How does a small protein hold on to a surface that offers an exposed strand edge, a patch of greasy side chains and a scattering of acidic groups? Each asks for different chemistry: backbone hydrogen bonds, nonpolar packing, or polar partners. That was the problem posed by our target, a bacterial protein N-terminal glutamine amidohydrolase. Every structure and binding outcome here came from computer prediction, and none was measured at the bench.

The target sequence: MNTTLLKKCRYWPFYCEENVWSLCQAACGQPVDARAVVVTGQDGPVAFLRQRALPAEECILTWDYHVFLLFREPHRSWKVFDPDTILPQPCSADVYALGSFPDLDPTASGYRPRFRCVEASLYVKTFCSDRRHMRDASGQYFQTPPPWPTVGHGHNLDRLIDMSDPFVGEILDDKEFRLQFGENTP

The starting binder, 68 residues long: MTKIEKLIEKIKEYAKENGIDVPESMLIMVEQILKKFSGNFSVAFADGIKLSVDDGEVKVSITKKKKK

Here is the predicted structure of the unmutated complex.
Amino acid sequence: MNTTLLKKCRYWPFYCEENVWSLCQAACGQPVDARAVVVTGQDGPVAFLRQRALPAEECILTWDYHVFLLFREPHRSWKVFDPDTILPQPCSADVYALGSFPDLDPTASGYRPRFRCVEASLYVKTFCSDRRHMRDASGQYFQTPPPWPTVGHGHNLDRLIDMSDPFVGEILDDKEFRLQFGENTP
Amino acid sequence: MTKIEKLIEKIKEYAKENGIDVPESMLIMVEQILKKFSGNFSVAFADGIKLSVDDGEVKVSITKKKKK
């Protein structure tokens, strides 16, 4: 994987699903196995560490959802590229998981991550958003939208976020994600 | 009172004063994370308001963290 190409992909804060759409397009042109990964909490929002804040500093935050790129070069371990992490990039899937998702006991397990892993070319073909989730009832954006056109026609982000909807990709909990993409993956 | 207990109380006070809903499960989650870290910390609320601890002082900053 030419990581310089990933770092040059267009970026807009708060629009991670579109950022990863661009990353998936770049990955499809490379000899890699790649996924768009949508992450939510097991019961609502997901707890995150080491996500970009202004200024860049350590914080505990929750996302309703987040999206990152997961990829593997031939005969290499799985790596993550997340434009919003302050972790070194790219990093191994294990480093990303341990650095991003706090270890929570059962009293807070609803904040542990749950993942939808979509093959990159399928994500590029399938994802669409008209950004309705970023507008209030009056039509005002919660966050300044990207200066470029929306991806595709319509809006299917809600299905990607709903981990009970089979839709596309593979749904994994945090243990299954680590087992499948961790350092000892054949 | 520990630094973590002081921070949790400040979060509760701030939330009450500003009408922010902070579920008990969220406070439990925050406490577990803070026990594992020894440095400066911040906690972000759903509306993008963030509290941080720096040498025992709670600081407030605003970052818009509305839906993506």

The binder's second helix lay against the target's Leu104, Asp105, Thr107 and Tyr111. Its first strand paired with the target strand at Ile60, and its lysine-rich tail reached toward the target's Phe14, Cys16 and Trp63. A script chose substitutions in the binder, and each mutant was compared with the baseline, the best design up to that point.

For Lys36→Gln with Lys68→Arg, the model expected binding to hold. Gln36 gave up the salt bridge to the target's Asp103 but kept a hydrogen bond to its backbone. Arg68 traded the target's Cys16 and His66 for Met134 and hydrogen bonds to the backbone of Phe14 and Tyr65. Gains and losses may have cancelled, and the baseline stayed.

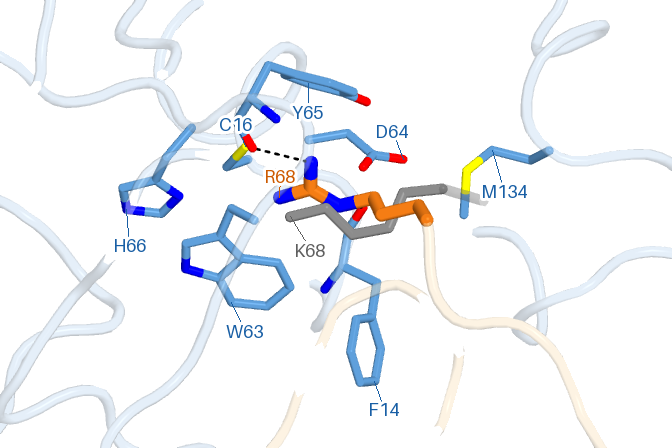
Lys68→Arg near the target's Phe14, Trp63 and Tyr65, with the old binder laid onto the new pose, the old side chain gray, the new one orange and target residues blue. In every panel, a dashed line is a polar contact in that particular model; the text follows the consensus of the predictions, so the two can differ.

Relative to the baseline, Lys36→Met with Lys68→Gln made the predicted interaction stronger. Met36 abandoned the target's Asp103 and only grazed Pro102 and Leu104. Gln68 kept lysine's packing on the target's Phe14, Cys16, Trp63 and Tyr65 and its hydrogen bond to His66, while its backbone now paired with Asp64. Neither substitution could be credited alone, but the salt bridge looked dispensable. Both were carried forward.

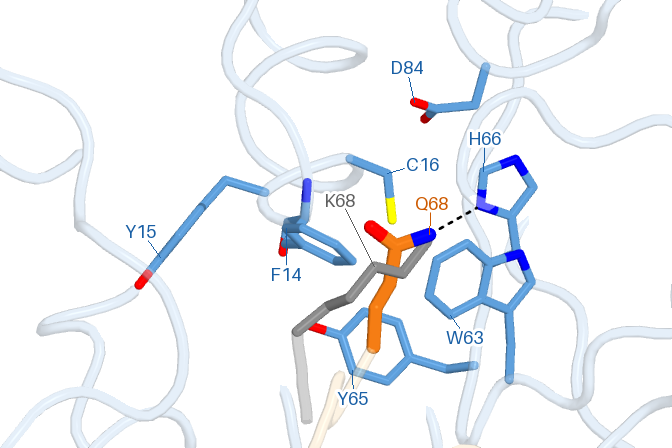
Lys68→Gln among the target's Phe14, Cys16, Trp63, Tyr65 and His66.

When introduced into this binder, Ile28→Lys with Lys66→Leu impaired predicted binding. Ile28 had packed on the target's Thr107 and Ala108, whereas lysine only brushed Thr107. Leu66 touched the same target residues as before, Phe14, Leu61 and Trp63, but the neighboring Lys67 lost its salt bridge to the target's Asp64. The cause could have lain in the helix, the tail or both.

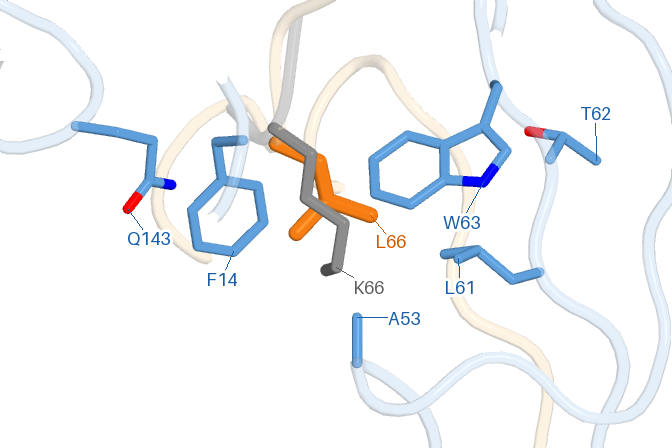
Lys66→Leu beside the target's Phe14, Leu61 and Trp63.

The binding outlook for Ser42→Met was likely neutral. Serine had made only glancing contact here. Methionine packed on the target's Pro55 and Cys59, and its backbone hydrogen-bonded with Ile60. These added contacts brought no clear predicted benefit, so serine stayed.

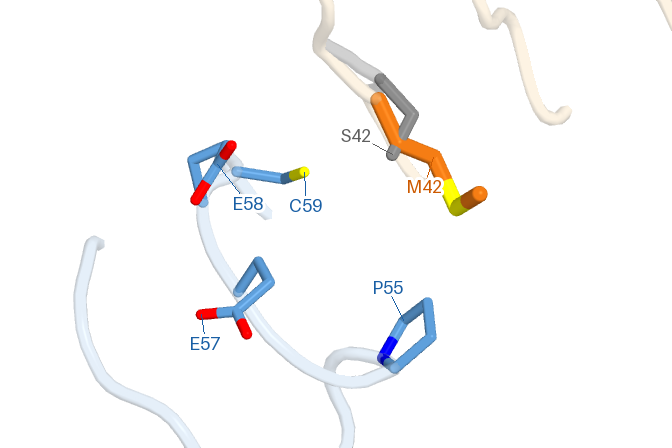
Ser42→Met beside the target's Pro55 and Cys59.

The predicted effect of Met26→Gln, judged against the baseline, was a large improvement. Both side chains merely skimmed the target's Tyr111, so local contacts did not explain it. The differences appeared in the tail, where Lys67 paired backbones with the target's Asp64 and Gln68 gained hydrogen bonds to the backbone of Tyr15 and Cys16. Perhaps a polar amide suited this peripheral helix position better. Gln26 joined the baseline.

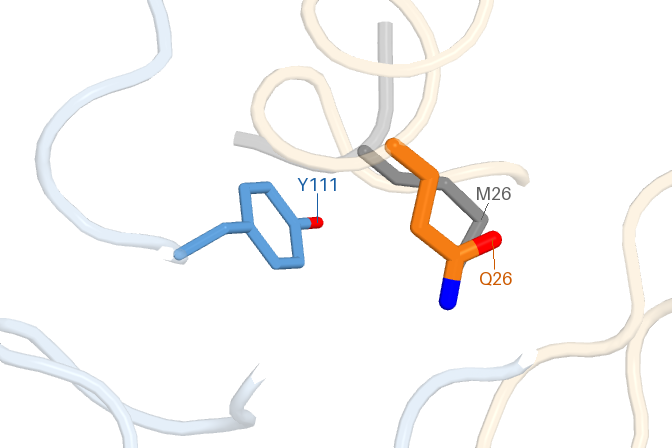
Met26→Gln next to the target's Tyr111.

For Phe41→His, the model expected binding to fall sharply. Phenylalanine had packed on the target's Cys59, and histidine lay against Glu58 instead. The binder's Ser42 and Lys50 both lost contact with that glutamate, in the lysine's case a salt bridge. A polar ring may have unsettled the start of the binder's pairing strand.

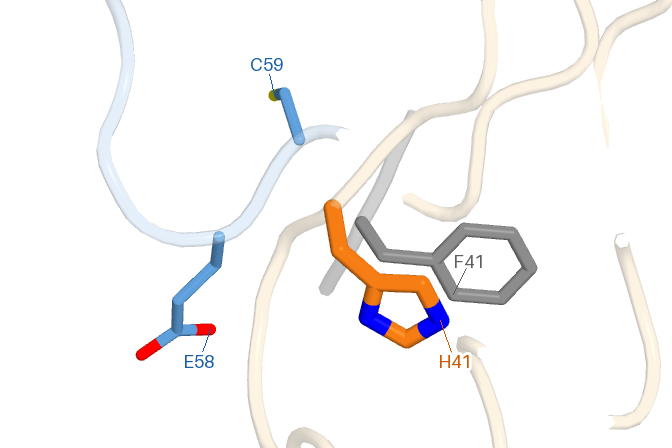
Phe41→His near the target's Glu58 and Cys59.

Compared with the baseline, Gln68→Arg weakened the modelled interaction. Arginine kept the backbone pairing with the target's Asp64 and Tyr65, but lost the packing on Phe14, Cys16, Trp63 and Tyr65 and the hydrogen bonds to Tyr15, Cys16 and His66. Arginine had found contacts here in the first mutant, so it was not simply excluded. The compact amide apparently just fitted this pocket better.

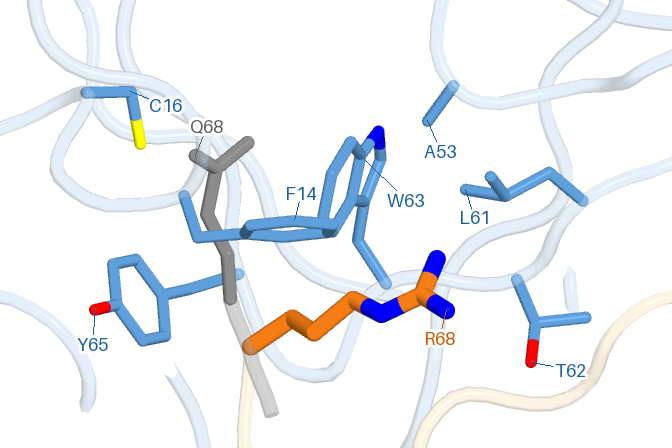
Gln68→Arg with the target's Phe14, Cys16, Trp63 and Tyr65.

In this binder, Ala44→Gly severely impaired predicted binding. Alanine's backbone had paired with the target's Ile60 and Thr62. Glycine kept only Thr62, and the binder's Ala46 lost its own pairing with that residue. Glycine is flexible and a poor strand former, so removing a methyl group probably loosened the backbone that joined the two proteins.

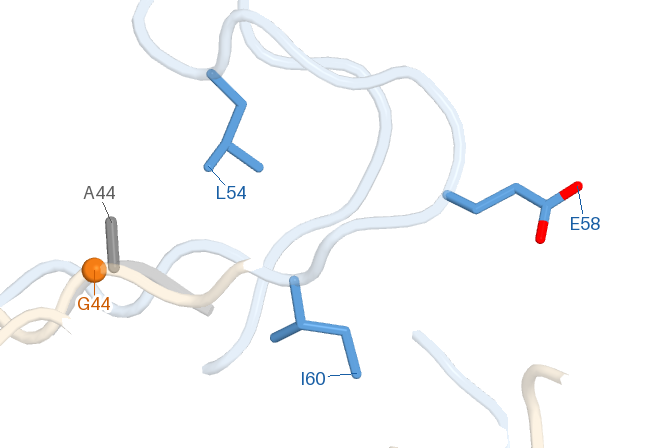
Ala44→Gly near the target's Leu54, Glu58 and Ile60.

The binding outlook for Gln32→Leu was strongly negative. Glutamine had hydrogen-bonded to the target's Asp105, at both backbone and side chain, and to Thr107. With leucine, the model could not place the binder reliably, so no new contacts could be read. Leucine's side chain cannot make those bonds, which suggested that this position needed a polar group.

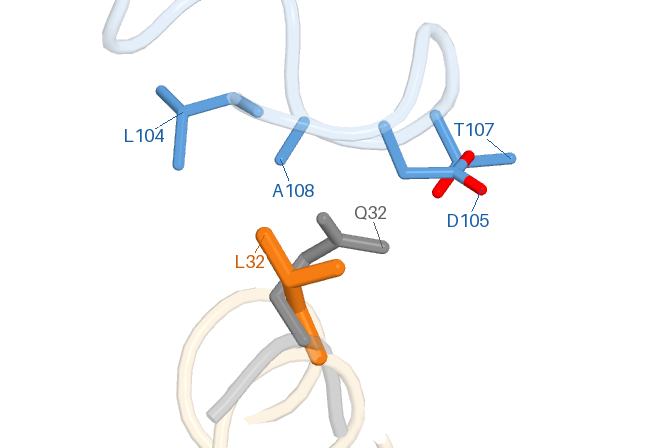
Gln32→Leu by the target's Leu104, Asp105, Thr107 and Ala108.

Judged against the baseline, Phe37→His reduced predicted binding. Phenylalanine had rested on the target's Cys59, while histidine found no lasting partner, and the binder's tail shed hydrogen bonds to the target's Asp64 and Tyr15. This loop position seemed to prefer a nonpolar side chain.

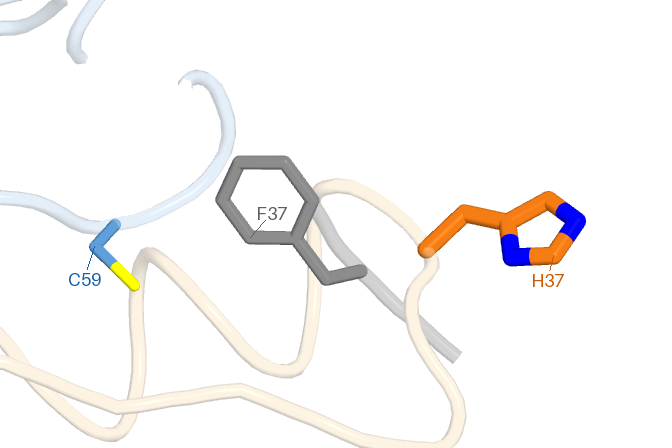
Phe37→His near the target's Cys59.

For Met29→Leu, the model expected binding to rise. Leucine kept methionine's packing on the target's Leu104 and Tyr111 and exchanged Ile60 for Ala47. The binder's Ser42 gained backbone pairing with the target's Ile60, although Lys67 lost its pairing with Asp64. A branched, less flexible side chain plausibly sat more snugly in this hydrophobic patch. Leu29 was kept.

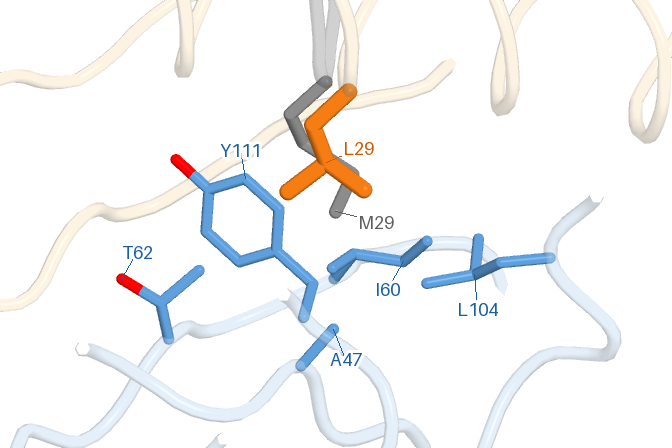
Met29→Leu among the target's Ala47, Ile60, Leu104 and Tyr111.

Relative to the baseline, Phe45→Tyr with Gln68→Phe made the predicted interaction much weaker. Tyr45 packed on the target's Thr62 just as phenylalanine had. Phe68, however, retained only Trp63 from the target pocket and lost the hydrogen bonds to Asp64 and His66. The binder's Ala46 also let go of the target's Thr62 and Trp63. A bulky ring without polar groups was the likelier culprit, but the pair was never separated.

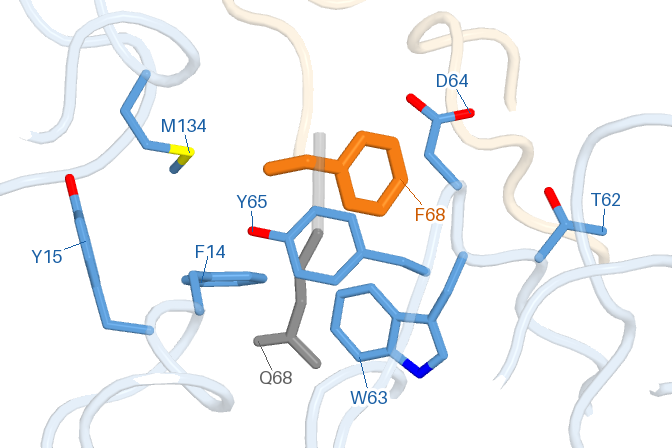
Gln68→Phe with the target's Phe14, Trp63, Asp64 and Tyr65.

Once introduced, Ala46→Pro impaired predicted binding. Alanine's backbone had hydrogen-bonded to the target's Thr62. Proline packed more broadly, on the target's Pro45, Thr62, Trp63 and Asp64, but it has no backbone NH to donate, and those bonds vanished. The extra packing apparently did not pay for them.

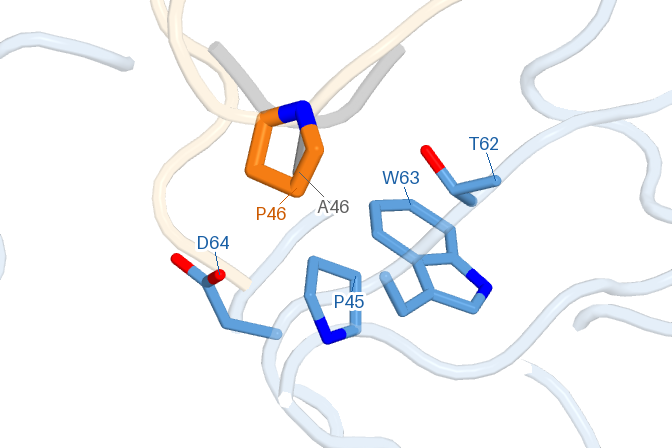
Ala46→Pro against the target's Pro45, Thr62, Trp63 and Asp64.

The binding outlook for Gln32→Asn with Phe41→Val was likely positive. The shorter amide preserved the hydrogen bonds to the target's Asp105 and Thr107 and now packed on Leu104 as well as Ala108, while the binder's Ser25 gained a hydrogen bond to the target's Tyr111. Val41, like phenylalanine in this baseline, scarcely met the target's Glu58. Valine is nonpolar and favors strands, so either substitution might have helped. Both entered the baseline.

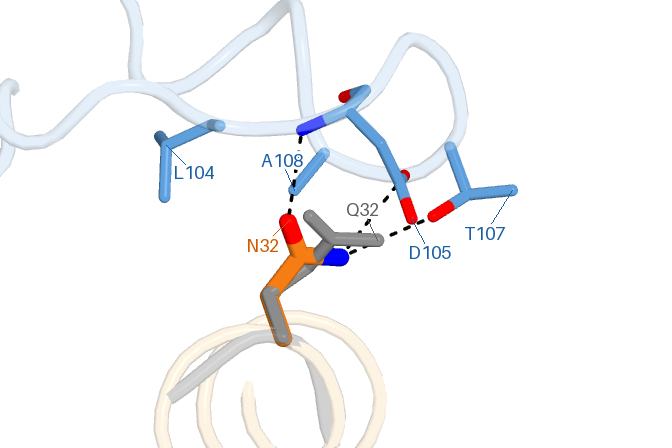
Gln32→Asn beside the target's Leu104, Asp105, Thr107 and Ala108.

The predicted effect of Ala46→Pro on this new baseline was a reduction. Proline again exchanged backbone hydrogen bonds with the target's Thr62 for wider packing, and the binder's Ser25 lost its bond to the target's Tyr111. The repeat supported the view that position 46 needed its backbone donor.

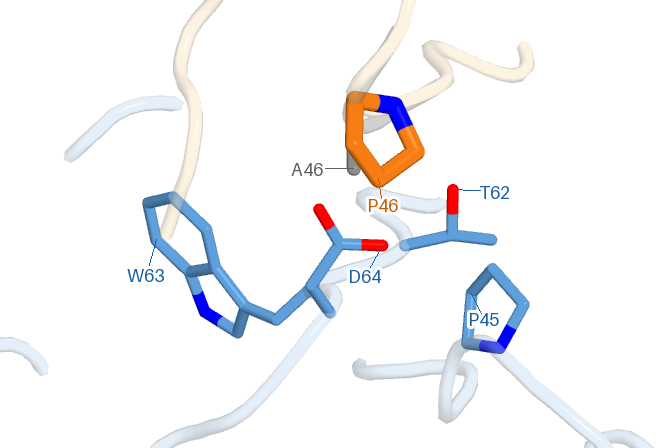
Ala46→Pro near the target's Pro45, Thr62, Trp63 and Asp64.

For Ile33→Leu with Ala46→Pro, the model expected binding to fall. Leu33 kept the target's Ile60 and also reached Pro102, but the binder's Leu29 slipped off the target's Ala47, and proline once more forfeited the bonds to Thr62. Proline alone could have accounted for the decline, leaving leucine's own effect uncertain.

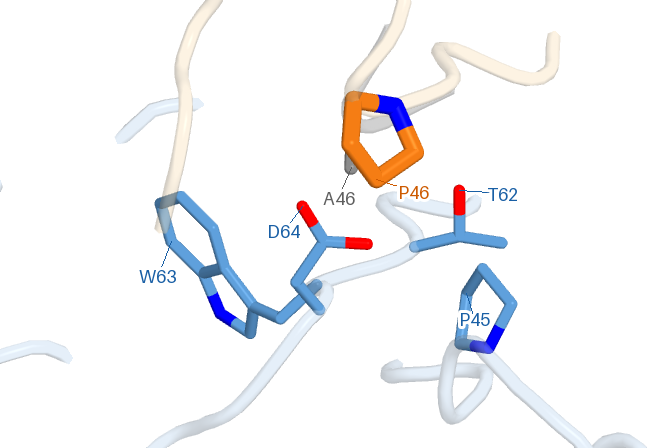
Ala46→Pro alongside the target's Pro45, Thr62, Trp63 and Asp64.

Relative to the baseline, Phe37→Ile made the predicted interaction neither stronger nor weaker. Phenylalanine had by now been packing on the target's Leu49. Isoleucine only brushed Cys59, and the binder's Met36 lost the target's Pro102 and Leu104. Taken with the histidine mutant, this suggested that nonpolar character mattered more than a ring. Phenylalanine stayed.

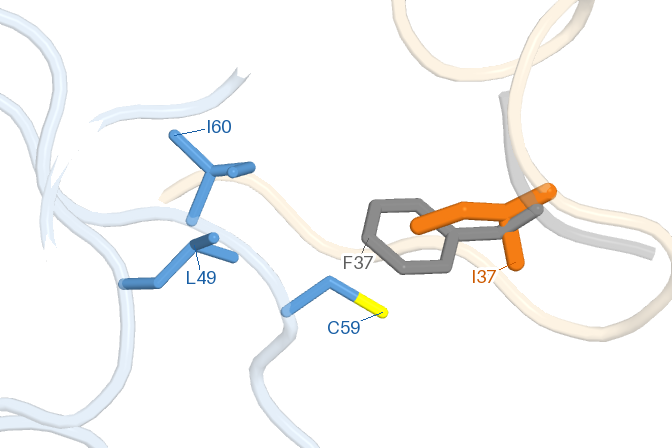
Phe37→Ile near the target's Leu49, Cys59 and Ile60.

When introduced together, Leu29→Trp and Met36→Lys greatly impaired predicted binding. Leu29 had packed on the target's Ala47, Leu104 and Tyr111, and Met36 on Pro102, Asp103 and Leu104. The mutant yielded no trustworthy arrangement of the complex. Since the starting binder had accommodated Lys36, crowding by tryptophan was the more plausible cause, though it was not tested alone.

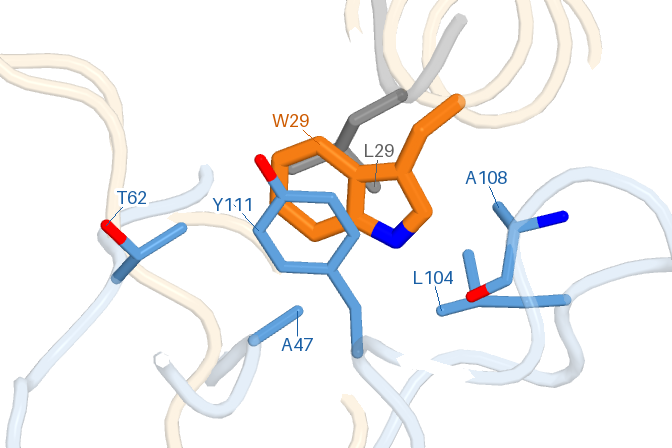
Leu29→Trp among the target's Ala47, Leu104 and Tyr111, with the mutant laid onto the earlier design's pose.

The best design overall therefore carried Met26→Gln, Met29→Leu, Gln32→Asn, Lys36→Met, Phe41→Val and Lys68→Gln. It was predicted to bind far better than the starting binder, and its interface was modelled with confidence.

Its sequence: MTKIEKLIEKIKEYAKENGIDVPESQLILVENILKMFSGNVSVAFADGIKLSVDDGEVKVSITKKKKQ

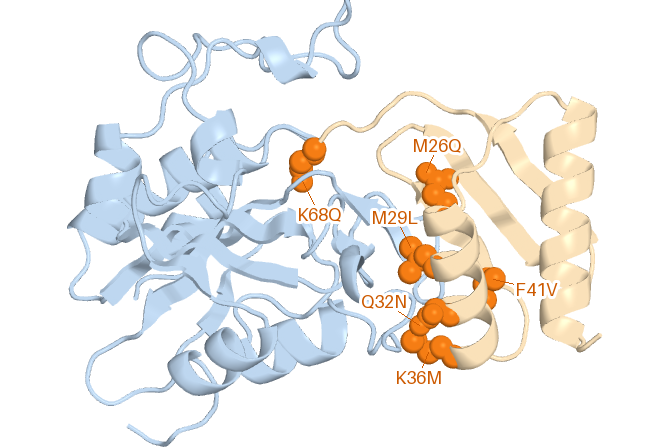
The whole final complex, with the target pale blue, the binder pale orange and the side chains that differ from the start as orange spheres.

So what did this target want? On the binder's helix, the predictions favored a medium-sized aliphatic residue at 29, against the target's Ala47, Leu104 and Tyr111, and an amide at 32 to hydrogen-bond with Asp105 and Thr107. Nonpolar residues at binder positions 28, 33 and 36 packed around these, and the salt bridge to the target's Asp103 appeared unnecessary. Glutamine was much preferred to methionine at binder position 26, for reasons the contacts left open.

Along the binder's strand, the predictions favored an intact backbone from 42 to 46, paired with the target's Ile60 and Thr62, with alanine at 44 and 46 and nonpolar side chains at 37 and 41. In the tail, they favored glutamine at 68, packed among the target's Phe14, Cys16, Trp63 and Tyr65 and hydrogen-bonded to His66. They argued against glycine at 44, proline at 46, leucine at 32, histidine at 37 or 41, and arginine in place of Gln68. Less certainly, because these came only in pairs, they also disfavored tryptophan at 29 and phenylalanine at 68.